# A helical minibinder against an archaeal Trm112 protein

The target was a Trm112 family protein from a Thermoproteota archaeon, and the sequence used may represent a single domain of it. Members of this family are known as small partner proteins of methyltransferases.

Target sequence: MKFRLLDVLVCPKCNGYPLVLLNYTTETIETQKKPRAVLCKKFCGMKGKSPSKVDLNDCETCLSIEVVAGELVCKSCGARYGIYKGVPSFLIG

Starting sequence of the 63-residue minibinder: GPSPELEDLRRIVENLAEHNTPKQAAFVLESILKRLSEPSEMFDPDSPEAEALKERVRRILAQ

The site on the target was made largely of loops. It included a short helix bearing Arg4, Leu5 and Val8, the adjoining stretch from Leu9 to Asn15, a loop containing Arg36, Leu39 and Lys41, and the segment from Val87 to Ile92. The binder approached it with two helices, the turn between them and a loop following the second helix.

All structures and effects on binding described here came from computation, and none was measured. Each design carried one substitution in the binder and was compared with the incumbent, the best design up to that point.

## Helix 1 and the turn that follows it

For E5H, the predicted outcome was a large gain of affinity. In the first helix of the starting binder, Glu5 had packed against target Arg4 and formed a salt bridge with it. Histidine kept the packing and made a hydrogen bond instead, while binder Asp8 took over the salt bridge and gave up a hydrogen bond to the backbone of target Lys2. Farther away, binder Phe27 gained contact with target Pro12, and binder Arg35 with target Asp7. An imidazole ring can both lie against an arginine and accept a hydrogen bond from it, which may have let the neighboring residues settle more favorably. This design became the incumbent.

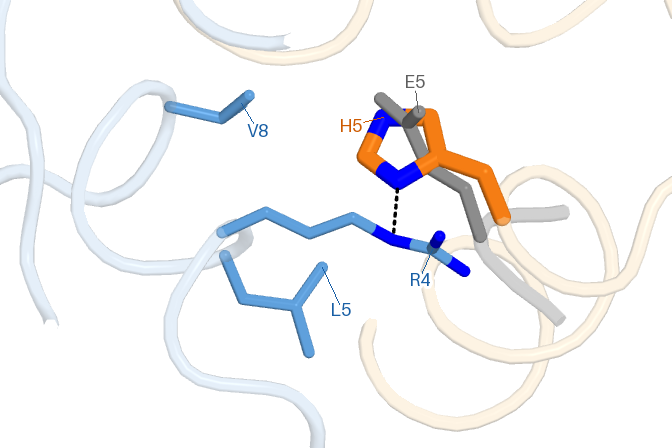
The E5H substitution beside target Arg4, Leu5 and Val8, with the old side chain in gray, the new one in orange and the target's residues in blue. The close-ups each come from a single predicted structure, whose polar contacts are dashed; a bond that most other predictions lack is treated as absent in the text.

Judged against the incumbent, L16Y conferred greatly diminished binding in the prediction. Leu16, later in the same helix, had rested on target Phe90. The tyrosine lay against target Val87 instead, and the whole binder shifted. Binder Ile12 lost its packing on target Leu9 and Pro88, and His5 lost its hydrogen bond to Arg4, although binder Met42 gained contact with target Lys41. The long, rigid aromatic side chain was probably too large for the space beside Phe90.

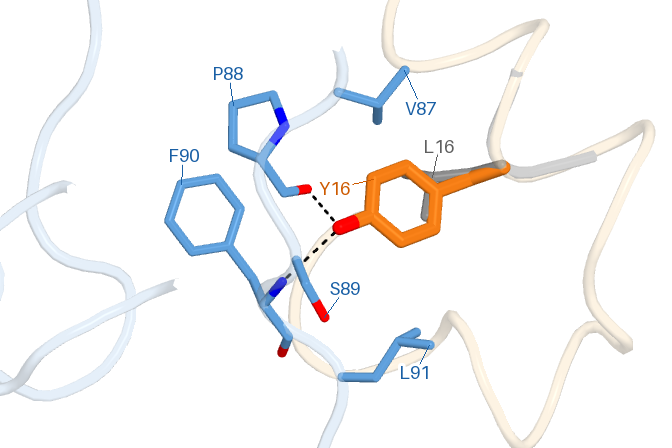
L16Y near target Val87 through Leu91, with the old binder laid onto the new pose.

In the N20I variant, the modelled association with the target was much weaker than in the incumbent. Asn20, in the turn between the binder's helices, had hydrogen-bonded to the backbone of target Phe90 and Ile92 and packed against Ile92. With isoleucine there, the binder could not be placed with confidence. A hydrocarbon side chain cannot satisfy backbone polar groups, so the nonpolar character of these target residues was probably a poor guide to what the position needed.

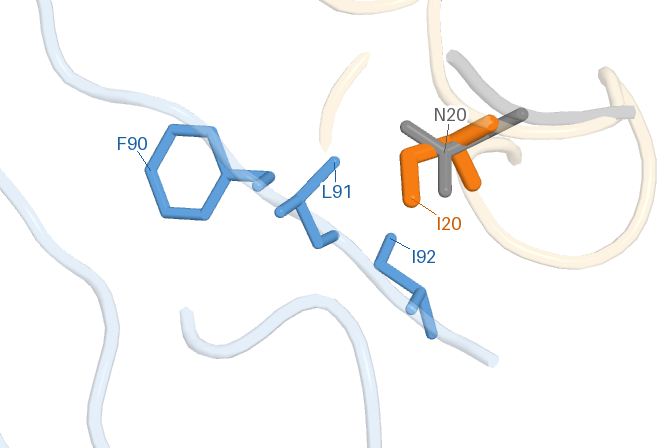
N20I near target Phe90, Leu91 and Ile92, with the variant laid onto the earlier design's pose.

The computed consequence of H5G was greatly weakened binding. Where histidine had packed on target Arg4 and hydrogen-bonded to it, glycine scarcely reached that residue, and binder Met42 also lost contact with target Leu39. Removing the side chain left Arg4 with less to rest against. Glycine also tends to destabilize helices, which may have added to the cost.

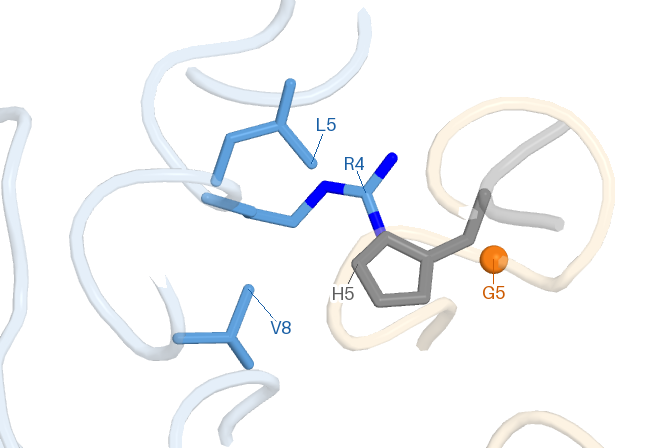
H5G shown with target Arg4, Leu5 and Val8.

N20K gave a large predicted loss of affinity. The backbone hydrogen bonds of Asn20 gave way to a complex with no dependable arrangement. Lysine can donate hydrogen bonds, but it does so from a charged group at the end of a long, flexible chain. Polarity alone was evidently insufficient opposite target Phe90 and Ile92, and the short reach of asparagine may have mattered as well.

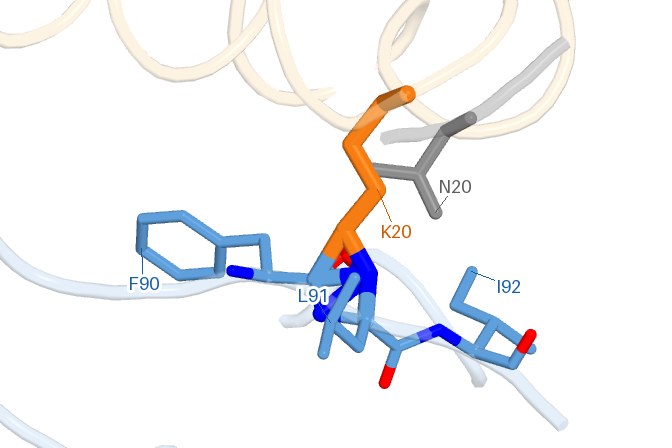
N20K shown with target Phe90, Leu91 and Ile92.

## Helix 2 and the adjoining turn

Relative to the incumbent, F27D was predicted to bind the target far less well. Phe27, on the binder's second helix, had spread across target Pro12, Lys13, Cys14 and Asn15. The aspartate variant yielded no trustworthy model of the complex. A small carboxylate offers little surface to lay over a loop and is costly to remove from water, and the nearby target Lys13 apparently did not compensate.

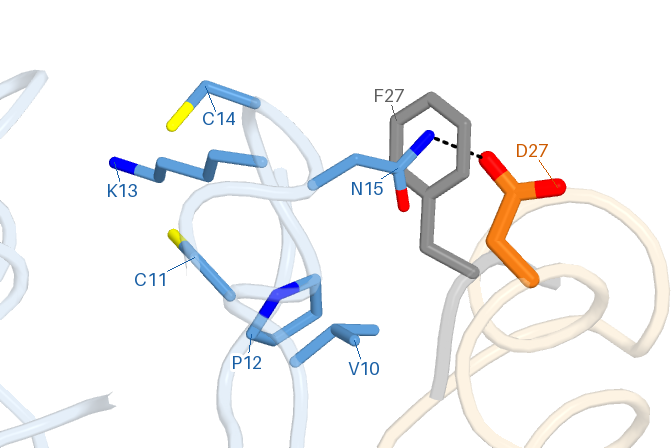
F27D beside the target loop from Val10 to Asn15.

In the F27L variant, the computed interaction was weaker than in the incumbent. Leucine still touched target Pro12 and Asn15 but no longer reached Lys13 or Cys14. The penalty was smaller than with aspartate, suggesting that nonpolar character supplied part of what this position required, and that the breadth of the aromatic ring supplied more.

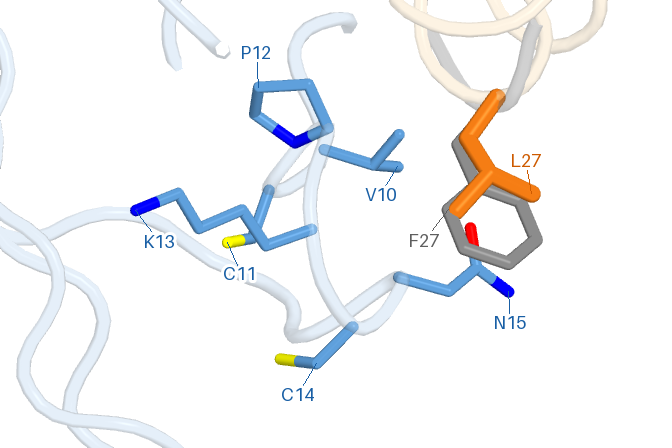
F27L shown with target Val10 through Asn15.

The expected consequence of N20E was sharply weakened binding. Again, no reliable placement of the binder emerged. Unlike the amide of Asn20, a glutamate carboxylate cannot donate hydrogen bonds, and it would be repelled by backbone carbonyl oxygens. Taken together, the isoleucine, lysine and glutamate variants implied that the backbone near target Phe90 favored a compact, neutral, polar partner.

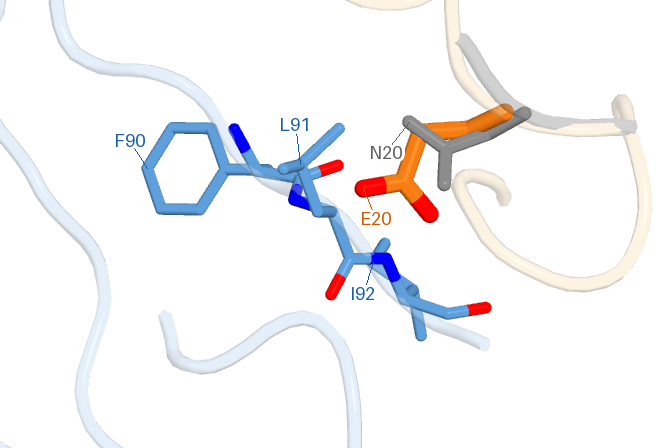
N20E near target Phe90, Leu91 and Ile92, with the variant laid onto the earlier design's pose.

For V28L, the prediction was a large loss of affinity. Binder Val28 had packed against target Val10 and Pro12, whereas the leucine variant left the geometry of the complex uncertain. Both side chains are aliphatic, so size and shape were the likely cause. Leucine extends farther from the helix and may have prevented it from lying close to the target loop.

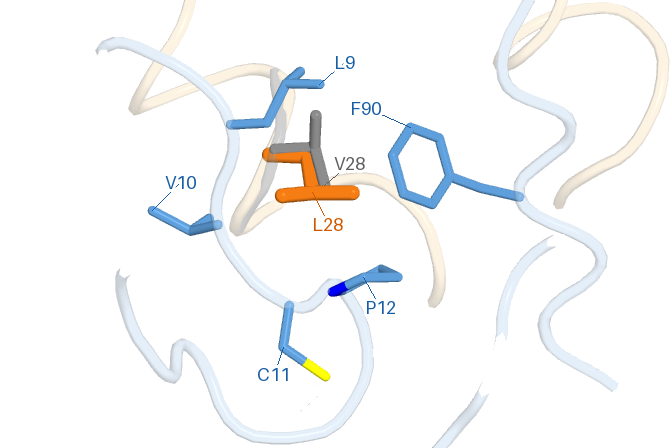
V28L near target Leu9 through Pro12 and Phe90, with the variant laid onto the earlier design's pose.

Judged against the incumbent, R35L conferred much poorer predicted binding. Arg35, toward the end of the binder's second helix, had formed a salt bridge with target Asp7, hydrogen-bonded to its backbone, and packed against Asp7, Val8 and Lys42. With leucine, no convincing bound arrangement was found. A purely nonpolar group may have been ill suited to a patch bordered by charges, but this substitution alone could not separate the effects of charge, polarity and shape.

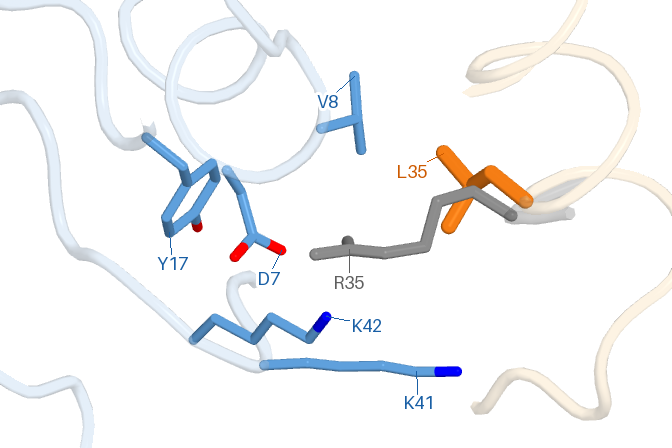
R35L shown with target Asp7, Val8, Tyr17, Lys41 and Lys42.

## Around target Arg4

In the H5Q variant, the modelled association was far weaker than in the incumbent. Glutamine made only glancing contact with target Arg4, in place of the packing and hydrogen bond of histidine. A salt bridge gained between binder Glu38 and target Lys41 did not make up the difference. Glutamine has hydrogen-bonding groups of its own, but its flexible chain may have presented them less well than a rigid ring.

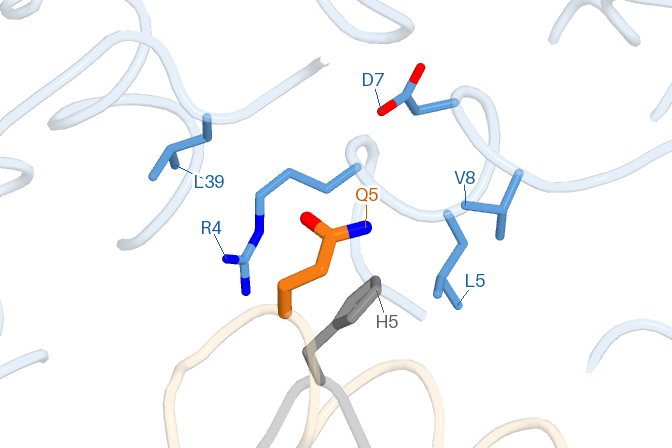
H5Q shown with target Arg4, Leu5, Asp7, Val8 and Leu39.

The predicted consequence of H5I was greatly weakened binding. Isoleucine packed on target Arg4 and Leu5 but could not reproduce the hydrogen bond of histidine. Binder Asp8 lost its salt bridge to Arg4 and returned to the backbone of target Lys2, while binder Ile32 and Glu41 gained packing on target Leu9 and Leu39, respectively. Added nonpolar contact was therefore not enough. Among the residues tried at position 5, only histidine combined a flat ring with polarity, a plausible basis for its advantage.

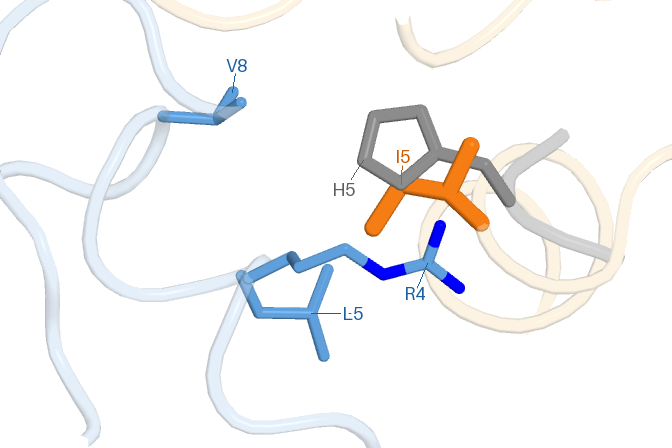
H5I beside target Arg4, Leu5 and Val8.

M42E brought a predicted gain of affinity. Met42, in the loop after the binder's second helix, had packed against target Arg4 and Leu39. Glutamate preserved that packing and added a salt bridge to Arg4, which binder Asp8 relinquished. Binder Arg11 gained contact with target Val87, but there were also costs: Asn20 lost its hold on target Ile92, Asp8 lay near the like charge of target Glu66, and binder Arg35 lay near that of Arg4. Charge complementarity without loss of local packing seemed the likeliest source of the net benefit. This design, which retained E5H, became the incumbent.

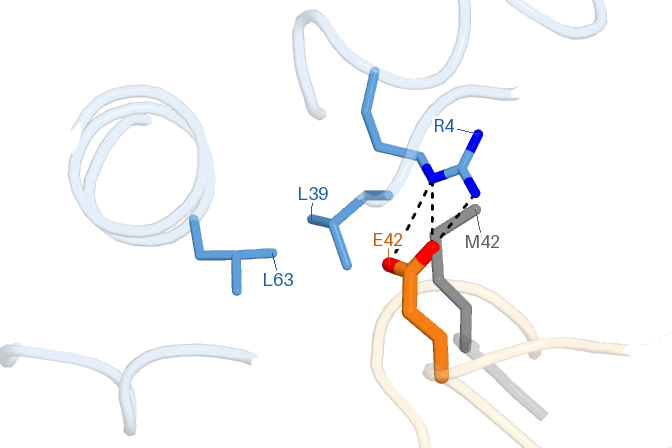
M42E shown with target Arg4, Leu39 and Leu63.

## The end of helix 2 and the loop beyond

Compared with the new incumbent, E41N conferred diminished binding in the model. Binder Glu41 had formed a salt bridge with target Arg36, hydrogen-bonded to its backbone, and packed on Arg36 and Leu39. The shorter asparagine merely grazed target Ala37. Binder Leu9 and Arg11 also lost contact with target Leu5 and Val87, respectively, so the decline could have arisen locally, in the first helix, or both.

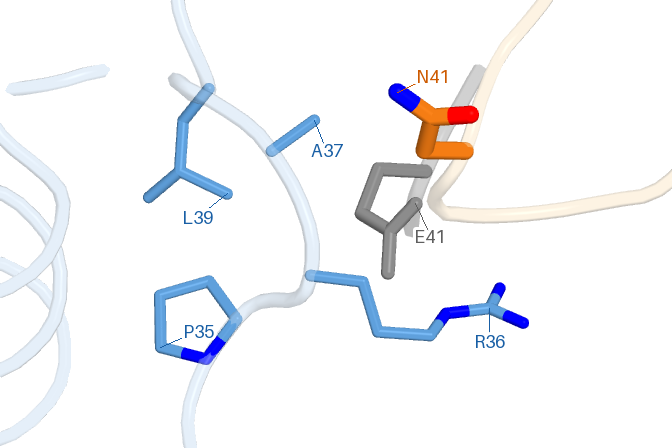
E41N shown with target Pro35, Arg36, Ala37 and Leu39.

In the R35H variant, the computed interaction was stronger than in the incumbent. Arginine had kept its salt bridge and backbone hydrogen bond to target Asp7, but it also sat close to the positive charges of target Arg4 and Lys42. Histidine simply packed on target Val8. An unfavorable pairing of binder Lys34 with target Lys42 disappeared too, as did the contact of binder Ile12 with target Leu5.

Relief of repulsion may have outweighed the lost interactions with Asp7. Leucine had also removed the charge, albeit before M42E was present, so the polarity or flat shape of the largely neutral histidine probably contributed. R35H joined E5H and M42E in the incumbent.

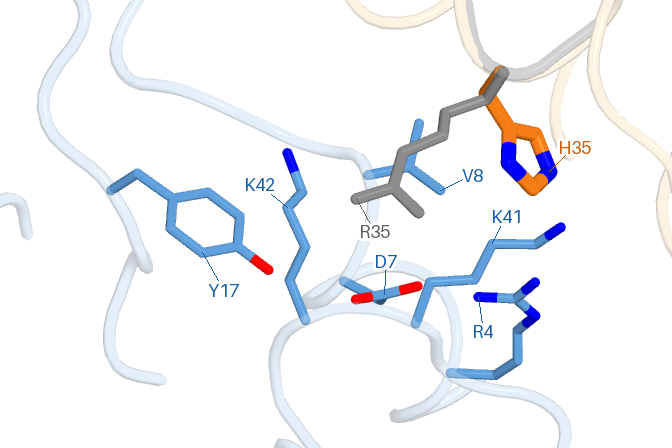
R35H shown with target Arg4, Asp7, Val8, Tyr17, Lys41 and Lys42.

The predicted consequence of E41L was essentially preserved binding. In this incumbent, binder Glu41 packed on target Arg36 and hydrogen-bonded to its backbone, but no longer formed the salt bridge. Leucine exchanged those contacts for packing on target Ala37. Its nonpolar surface may have compensated in a way that asparagine's did not, although the two were tested in different backgrounds. The incumbent was retained.

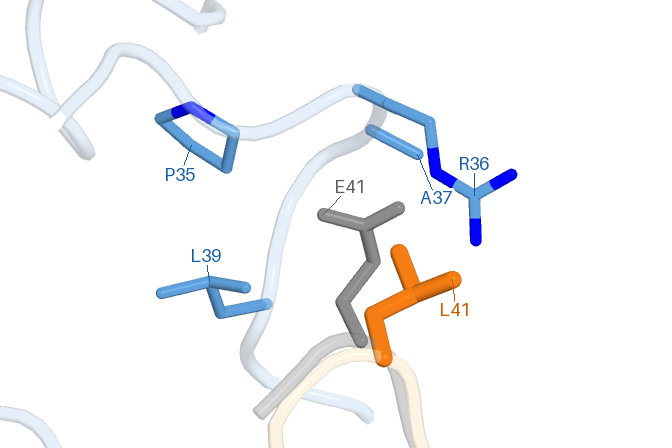
E41L beside target Pro35, Arg36, Ala37 and Leu39.

## The interface as a whole

The best design overall combined E5H, R35H and M42E. It was predicted to bind far better than the starting design, and its interface was modelled with confidence.

Final sequence: GPSPHLEDLRRIVENLAEHNTPKQAAFVLESILKHLSEPSEEFDPDSPEAEALKERVRRILAQ

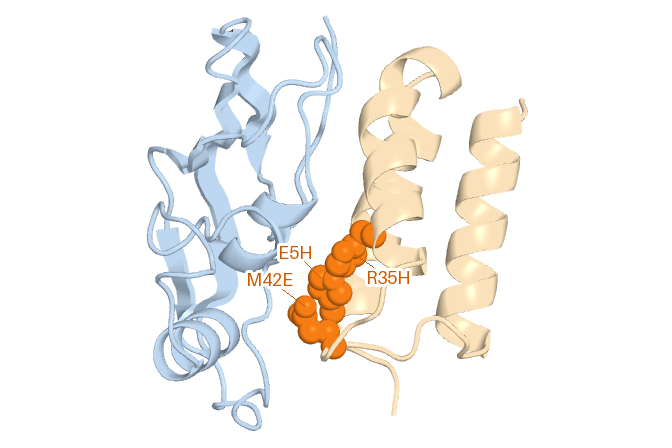
The whole final complex, with the target in pale blue, the binder in pale orange and the side chains that differ from the start as orange spheres.

The predictions favored a closely fitted nonpolar center, with binder Leu16 on target Phe90, Val28 against target Val10 and Pro12, and the broad ring of Phe27 across the loop from Pro12 to Asn15. They disfavored the larger side chains tried at positions 16 and 28, and the smaller ones at 27. In the turn, they favored the short, neutral amide of Asn20 facing the backbone of target Phe90, over either a hydrocarbon or a charge.

Around target Arg4, the preferred binder residues were a glutamate at position 42 for the salt bridge and a histidine at position 5, which in the final model packed on the arginine without its earlier hydrogen bond. Position 35 did best with histidine against target Val8, avoiding both a positive charge and a plain aliphatic chain. Position 41 accepted glutamate or leucine, while asparagine was disfavored. Overall, the predictions favored keeping the snug central packing and backbone recognition intact while matching the charges at the edge of the site.